Side-chain swaps in an antibody Fv modelled against a bacterial metallopeptidase family protein

The starting design is an antibody Fv whose heavy and light chains both rest on the target, a bacterial protein of the metallopeptidase family. All structures and binding effects described here are computed and remain to be confirmed by experiment.

Target: MVKSRAKENGMPTRLRLNAAEFDGVVAQAIERLPEEIRGYLDNMMIAVRNRPSRSMLREVGLNKGDTLLGLFQGVPLVHRSVTAPPLYPDTIYLFQEPLEEVCNTIEELEEQIEITLVHEVAHFVGMTEERLTELGYG

Starting design: VH: EVQLVESGGGVVQPGRSLRLSCAASEFNFSTYFMHWVRQAPGKGLEWVALISKNGKVKYYADSVKGRFTISRDNSKNTLYLQMNSLRAEDTAVYYCARGGLISSGGSGSGMVWGQGTTVTVSS VL: EIVMTQSPAFMSATPGDKVNISCKASQDIDDFLNWYQQKPGEAAIFIIQEDNKAGPGISPRFSGSGYGTDFTLTINNIESEDAAYYFCLQRFQYPWTFGGGTKVEIK

Predicted starting complex, target first:
Amino acid sequence: MVKSRAKENGMPTRLRLNAAEFDGVVAQAIERLPEEIRGYLDNMMIAVRNRPSRSMLREVGLNKGDTLLGLFQGVPLVHRSVTAPPLYPDTIYLFQEPLEEVCNTIEELEEQIEITLVHEVAHFVGMTEERLTELGYG
Amino acid sequence: EVQLVESGGGVVQPGRSLRLSCAASEFNFSTYFMHWVRQAPGKGLEWVALISKNGKVKYYADSVKGRFTISRDNSKNTLYLQMNSLRAEDTAVYYCARGGLISSGGSGSGMVWGQGTTVTVSS
Amino acid sequence: EIVMTQSPAFMSATPGDKVNISCKASQDIDDFLNWYQQKPGEAAIFIIQEDNKAGPGISPRFSGSGYGTDFTLTINNIESEDAAYYFCLQRFQYPWTFGGGTKVEIK
């Protein structure tokens, strides 16, 4: 999972995208992913929420004032039973408001979403920080 | 505009089989999780099944598990529901539904529904 | 499985009214709740999810609220075209389950 404490600096001009615009940027970020990473998304749901839920924040040890950029929910592949399929679809959540708050341009947002997706997929597959560095996200 | 057209419904006897199809167009079918939802006459809605983008992950409601099989053919932009050992309680309008608003595998929670096809299981 | 209970099952409203539809979950579902509108003979249409994130083309007259087990769909300044069945759906866990529906008529 990728965590970030939201900045409370009062910067005036933030990105504010409607749902279709944000979904478009997510699609562009997915196309930029390394093929290895993009392949894992074939069996994962990608869901967009405005903000993390209170229970999501508690599960990762964050307070009400903190926030997340993304969150993987599911059973990591390295812990998955080969004889019992998962009971739930694995899901990567992207949190639109936190992502917009840390970015000033569409290009920055696309890059931040790409980074977020790579790290959440890493949680799914149990990827090491060494491997992430080899892919350029270390 | 997203287009989802269900077909294959009809009247069948209990214990028989039926295969539903859903033809998808006007969106990139292969990048979305797909669902089946049904509605019995005069009753509420019931989620039936889902399938991942490449078809390897499938989930079913307990009421149909072991009898129904969801599948897809991305080269034909078609979703399927094979319904075996049909029972009277399977009588319903069956809706094909695309998951989420995002083009790359579903995002958000809103499903986009087709118009449905009617299955009647009666002796 | 999570049982979703809607109330009322039926209501009648006058154009311009503010209408509230209740949906109660049998267990805590956080805020993972959707609302759908279904007109007779038609497929359901997604209206709104948590944090008032609405579907495409949905009037701002629709809003949702609630957390945990108690949820409400509010329709402000109701219009004749809003006559329909309204369903909640929990997506907190599989199987996803719908409420029984609320039929809204406009006089």

Binder residues carry the prefix H: (heavy) or L: (light), and target residues have none. Numbering is sequential along each chain and follows no antibody scheme.

CDR-H1 and CDR-H2 cover the target from L41 to M45, and H:Y59 and L:Y94 meet the loop around Y88 and P89. CDR-H3 lies against helix residues D23 and V26 and strand residue V48. On the light chain, L:D31 and L:E50 form salt bridges with R49.

The double swap H:L101R and H:I102R is expected to lower affinity sharply. In the starting CDR-H3, H:L101 grazes D23 and H:I102 packs against D23 and V26. The variant yields no reliable pose, so its contacts cannot be read. Adjacent positive charges may be hard to accommodate on this partly nonpolar surface. The starting design is kept.

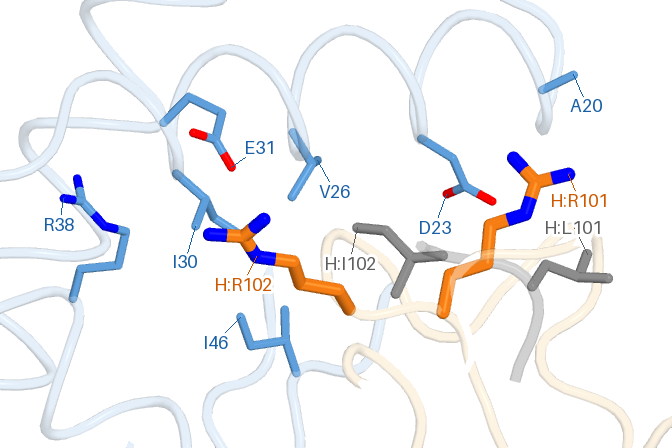
H:L101R and H:I102R laid onto the earlier pose near D23, V26 and I46, with old side chains gray, new ones orange and target residues blue. Each close-up shows one of several predicted models, with close polar atoms joined by dashes; the text follows the consensus of the predictions, so the two can differ.

The variant with H:I102R and L:N52G is predicted to bind much more strongly than the starting design. Where isoleucine offered only packing, H:R102 forms a salt bridge with D23, hydrogen bonds to N50 and Q96, and lies along A19 and V48. Its neighbor H:L101 now packs on V26 and I46 and makes a backbone hydrogen bond with V48. Position L:52, in CDR-L2, has no lasting contact before or after, so the arginine is the likelier cause, although it is not tested alone. Both swaps are carried forward.

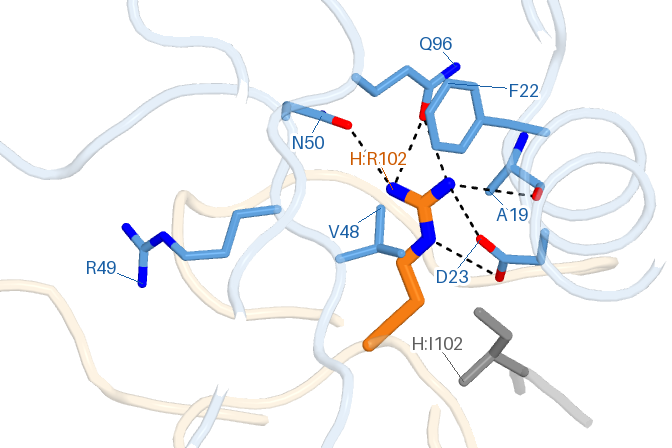
H:I102R among A19, D23, V48, N50 and Q96, with the old binder laid onto the new pose.

In the model, L:Y94L is a gain for binding. The CDR-L3 tyrosine packs on Y88 and P89. Leucine retains that packing, extends it to L87 and adds a backbone hydrogen bond with L87, while L:W96 comes to rest on P89. The smaller side chain probably lets the two loops draw closer. This variant becomes the best design so far.

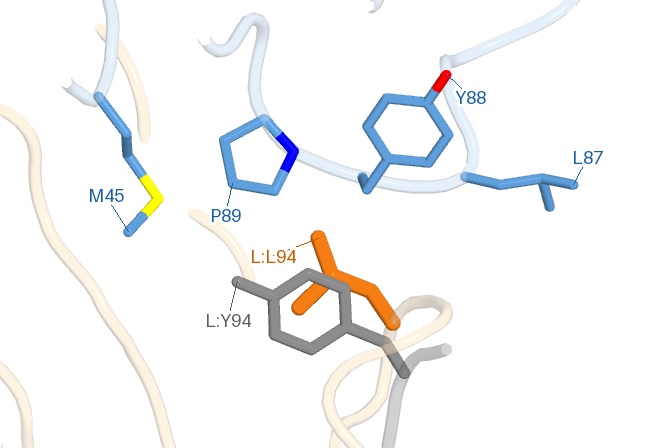
L:Y94L beside L87, Y88 and P89.

Together, H:F33V and L:F32M are expected to lower affinity. H:F33, in CDR-H1, spans N43, M44 and M45, whereas valine only brushes M44. L:F32, in CDR-L1, packs on M56 and Y93, whereas methionine makes glancing contact with R49 and Y93. The hydrogen bond from H:S52 to N43 also goes. Broad aromatic rings seem to fill these sites better, and neither swap is kept.

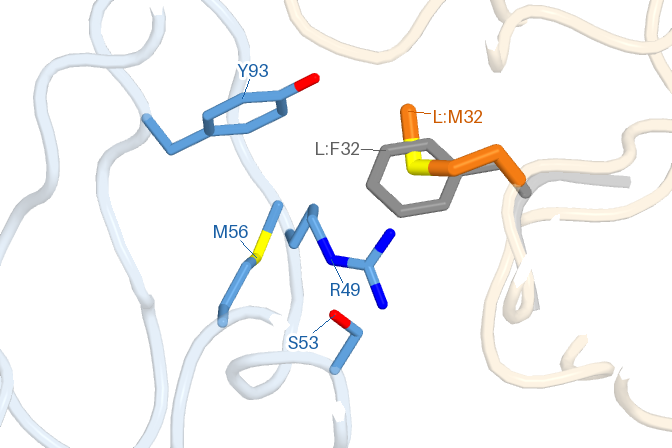
L:F32M near R49, M56 and Y93.

The variant combining H:R102I, L:F32M and L:W96Y is a far weaker predicted binder than the best design so far. Isoleucine cannot pair with D23 or hydrogen bond to Q96, methionine gives up the packing on M56, and tyrosine hardly reaches M45 and P89, on which the tryptophan packs. The pose moves, and H:L101 loses its backbone bond with V48. With all three sites weakened, the loss cannot be assigned to one. The swaps are discarded.

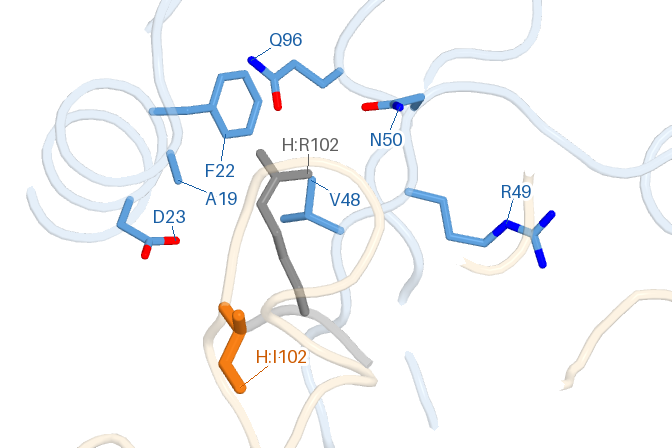
H:R102I near A19, D23, V48 and Q96.

The set H:F33T, H:L50V and H:Y59F is computed to be a large loss for binding. Threonine only skims M45, and H:S52 again loses its bond to N43, suggesting that the H:F33 ring helps seat nearby CDR-H2. Within that loop, H:50 trades a faint contact with P89 for one with M45, and H:F59 holds P89 but lets go of P86. The best design so far is unchanged.

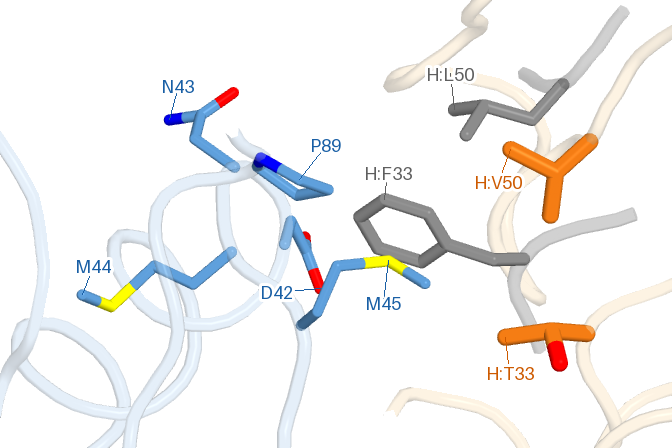
H:F33T and H:L50V near N43, M44, M45 and P89.

Introducing H:V57G with H:R102N is expected to weaken binding greatly. In CDR-H2, glycine replaces the valine's packing on N43 with a backbone hydrogen bond. Asparagine at H:102 is neutral and short, and it packs on I46 without the arginine's links to D23 and Q96. The binder shifts, and H:L101 slips off I46. Polarity alone appears insufficient at H:102, and the pair is dropped.

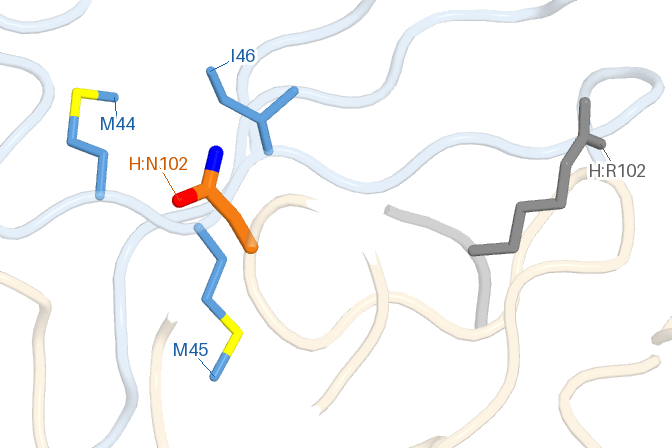
H:R102N near M44, M45 and I46, with the old binder laid onto the new pose.

The variant with H:V57K, H:G99Q and L:Q93M is a stronger predicted binder than the best design so far. Glutamine at H:99 in CDR-H3 packs on M45, where glycine had no steady contact, and H:S109 gains a hydrogen bond to D23. Lysine preserves the packing on N43 but brings a positive charge close to R80. L:93 stays at the fringe of L87 and Y88. The added CDR-H3 contacts plausibly outweigh that repulsion and the loss of the salt bridge from L:E50 to R49. All three swaps are carried forward.

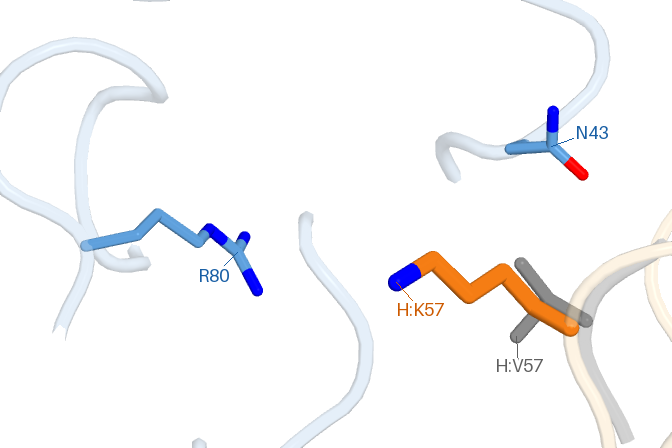
H:V57K beside N43 and R80.

By prediction, the combination of H:L50F, H:Y59G and L:D31L is a major loss for binding. H:L50 and H:Y59 both pack on P89, and neither replacement holds a contact with the target. Leucine at L:31 touches R49 but cannot match the aspartate's salt bridge. New bridges from H:K57 to D90 and from L:E50 to R49 apparently do not compensate, and the swaps are not retained.

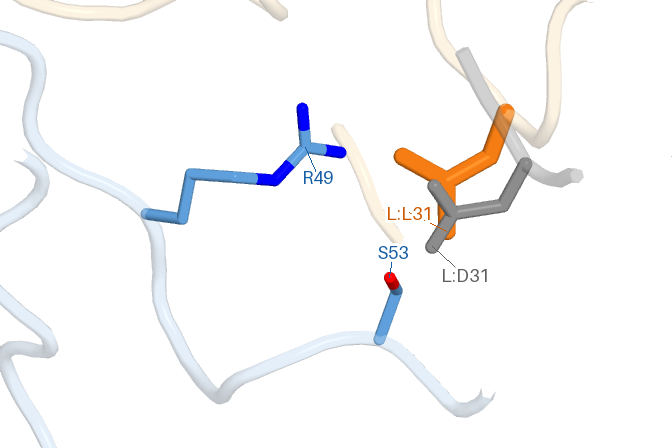
L:D31L beside R49 and S53.

The swaps L:F32Q, L:E50G and L:R91G are expected to reduce affinity. Glutamine leaves M56 for R49, while the glycines remove the packing of L:E50 on R49 and the light touch of L:R91 on M45 and Y88. Framework residue L:Y67 also parts from R54. The thinner light-chain surface probably explains the loss, and the best design so far stands.

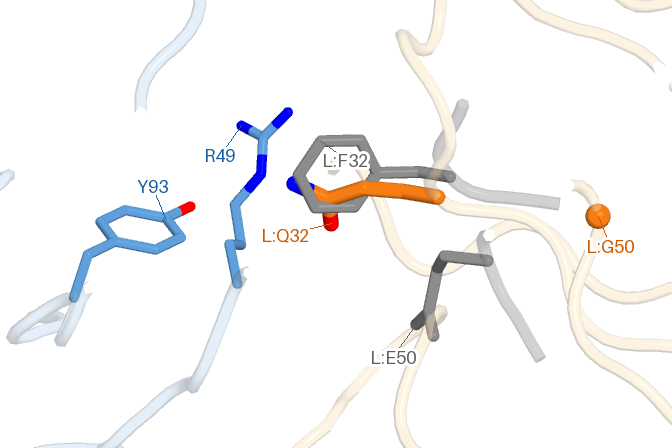
L:F32Q and L:E50G near R49 and Y93, with the old binder laid onto the new pose.

The variant carrying H:Q99G, H:R102I and L:W96Y is modelled as a much weaker binder than the best design so far. Glycine vacates M45, tyrosine loosens the contact with P89, and isoleucine packs on D23 and V26 with no salt bridge. As the pose changes, H:L101 loses V26 and its backbone bond with V48. This fits a role for the arginine in positioning the loop, though the other swaps may contribute. None is kept.

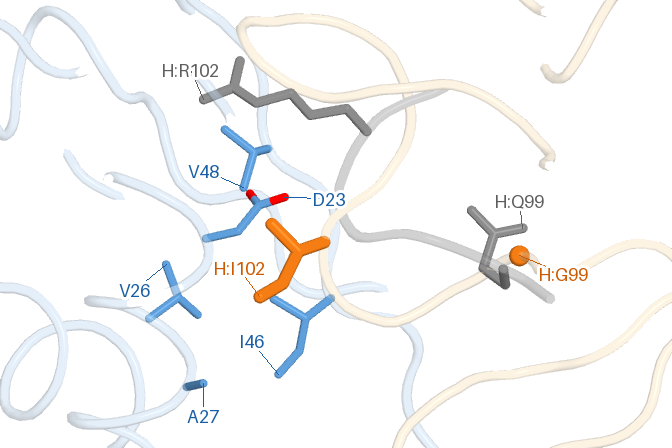
H:R102I and H:Q99G near D23, V26, I46 and V48, with the old binder laid onto the new pose.

Pairing H:K56L with L:D31F is a predicted loss for binding. H:56, in CDR-H2, only grazes N43 with either side chain. Phenylalanine at L:31 spreads over R49, S53 and M56 but forfeits the salt bridge, and L:D51 loses its hydrogen bond to N50. Charge pairing seems more valuable here than extra packing, and both swaps are set aside.

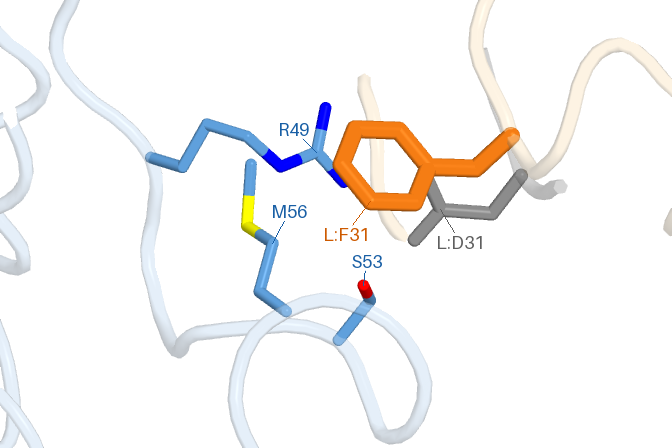
L:D31F against R49, S53 and M56.

Combining H:K53R, H:R102I and L:P56I is expected to cut affinity severely. Arginine at H:53 keeps the lysine's bonds to L41 and D42 and adds one to the M44 backbone. Isoleucine at L:56 extends the proline's packing from A19 to A20. H:I102, however, moves onto A27 and I46 and holds D23 only by a backbone hydrogen bond. Since the other positions gain contacts, the missing H:R102 is the most likely cause. The set is discarded.

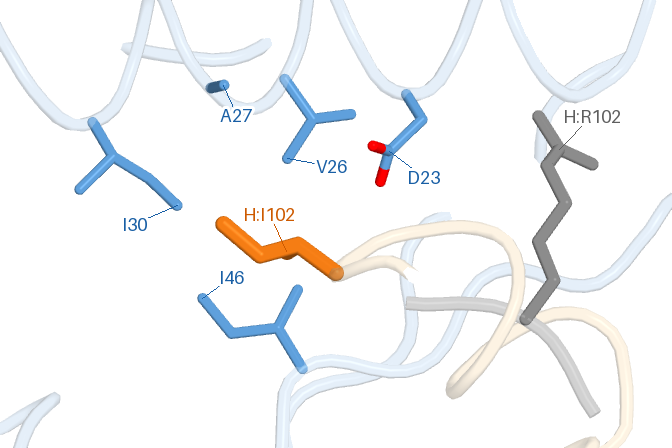
H:R102I near D23, A27 and I46, with the old binder laid onto the new pose.

The variant with H:K57R and H:L101D is a weaker predicted binder than the best design so far. H:R57 stays on N43 and finds a salt bridge with D90, which should help. Aspartate at H:101 abandons the leucine's packing on V26, I46 and V48 and its backbone bond, and barely reaches D23. A carboxylate probably suits neither the nonpolar patch nor its acidic neighbor. Neither swap is adopted.

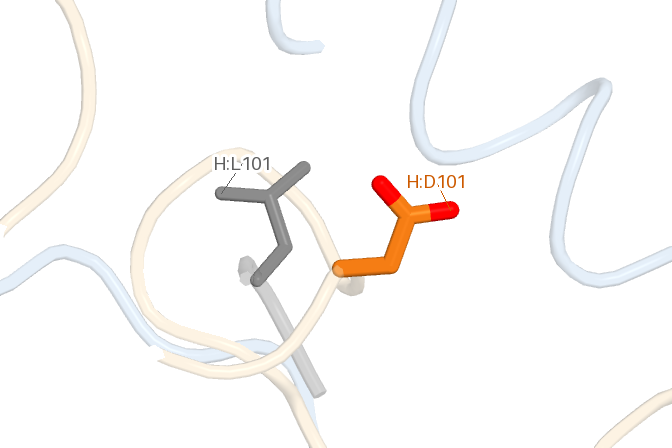
H:L101D, with the old binder laid onto the new pose and no target residue close enough to be drawn.

On its own, H:L101K is computed to be a loss for binding. Lysine keeps the backbone bond with V48 but loses the leucine's packing on D23, V26, I46 and V48, and H:S109 releases D23. This single swap suggests that the nonpolar side chain itself matters, consistent with the arginine and aspartate variants at this position. Leucine stays.

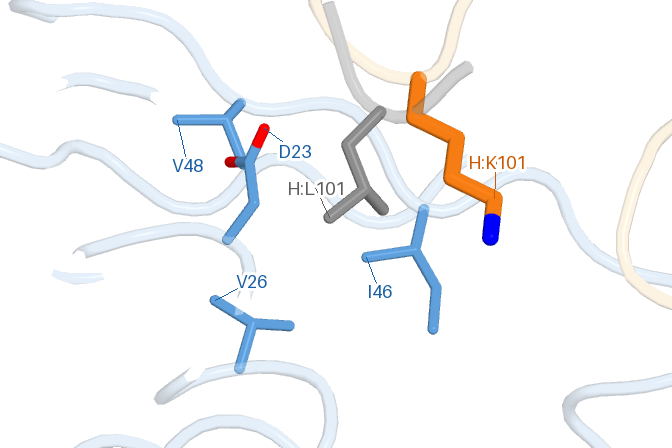
H:L101K near D23, V26, I46 and V48.

The best design overall carries H:V57K, H:G99Q, H:I102R, L:N52G, L:Q93M and L:Y94L. It is predicted to bind far more strongly than the starting design, and its interface is modelled with confidence.

Final design: VH: EVQLVESGGGVVQPGRSLRLSCAASEFNFSTYFMHWVRQAPGKGLEWVALISKNGKKKYYADSVKGRFTISRDNSKNTLYLQMNSLRAEDTAVYYCARQGLRSSGGSGSGMVWGQGTTVTVSS VL: EIVMTQSPAFMSATPGDKVNISCKASQDIDDFLNWYQQKPGEAAIFIIQEDGKAGPGISPRFSGSGYGTDFTLTINNIESEDAAYYFCLQRFMLPWTFGGGTKVEIK

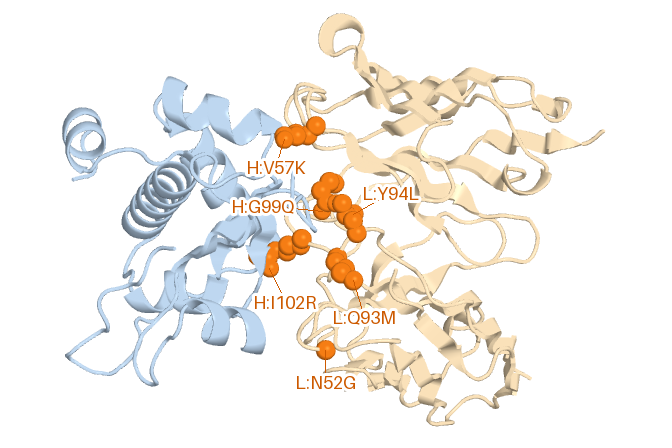
The whole final complex, with the target pale blue, the binder pale orange and side chains that differ from the start as orange spheres.

For this target, the predictions favor a nonpolar and a basic residue side by side in CDR-H3: leucine at H:101 on V26, I46 and V48, and arginine at H:102 reaching D23 and Q96. They also favor leucine over tyrosine at L:94, against the loop from L87 to P89. Less certainly, because the evidence comes from combined swaps, they favor aromatic rings at H:33 on N43 to M45 and at L:32 on M56, glutamine at H:99 on M45, an acid at L:31 facing R49, and H:L50, H:Y59 and L:W96 around P89. They argue against charge at H:101, isoleucine or asparagine at H:102, smaller side chains at the aromatic positions H:33, H:59, L:32 and L:96, and trading the L:D31 salt bridge for nonpolar bulk.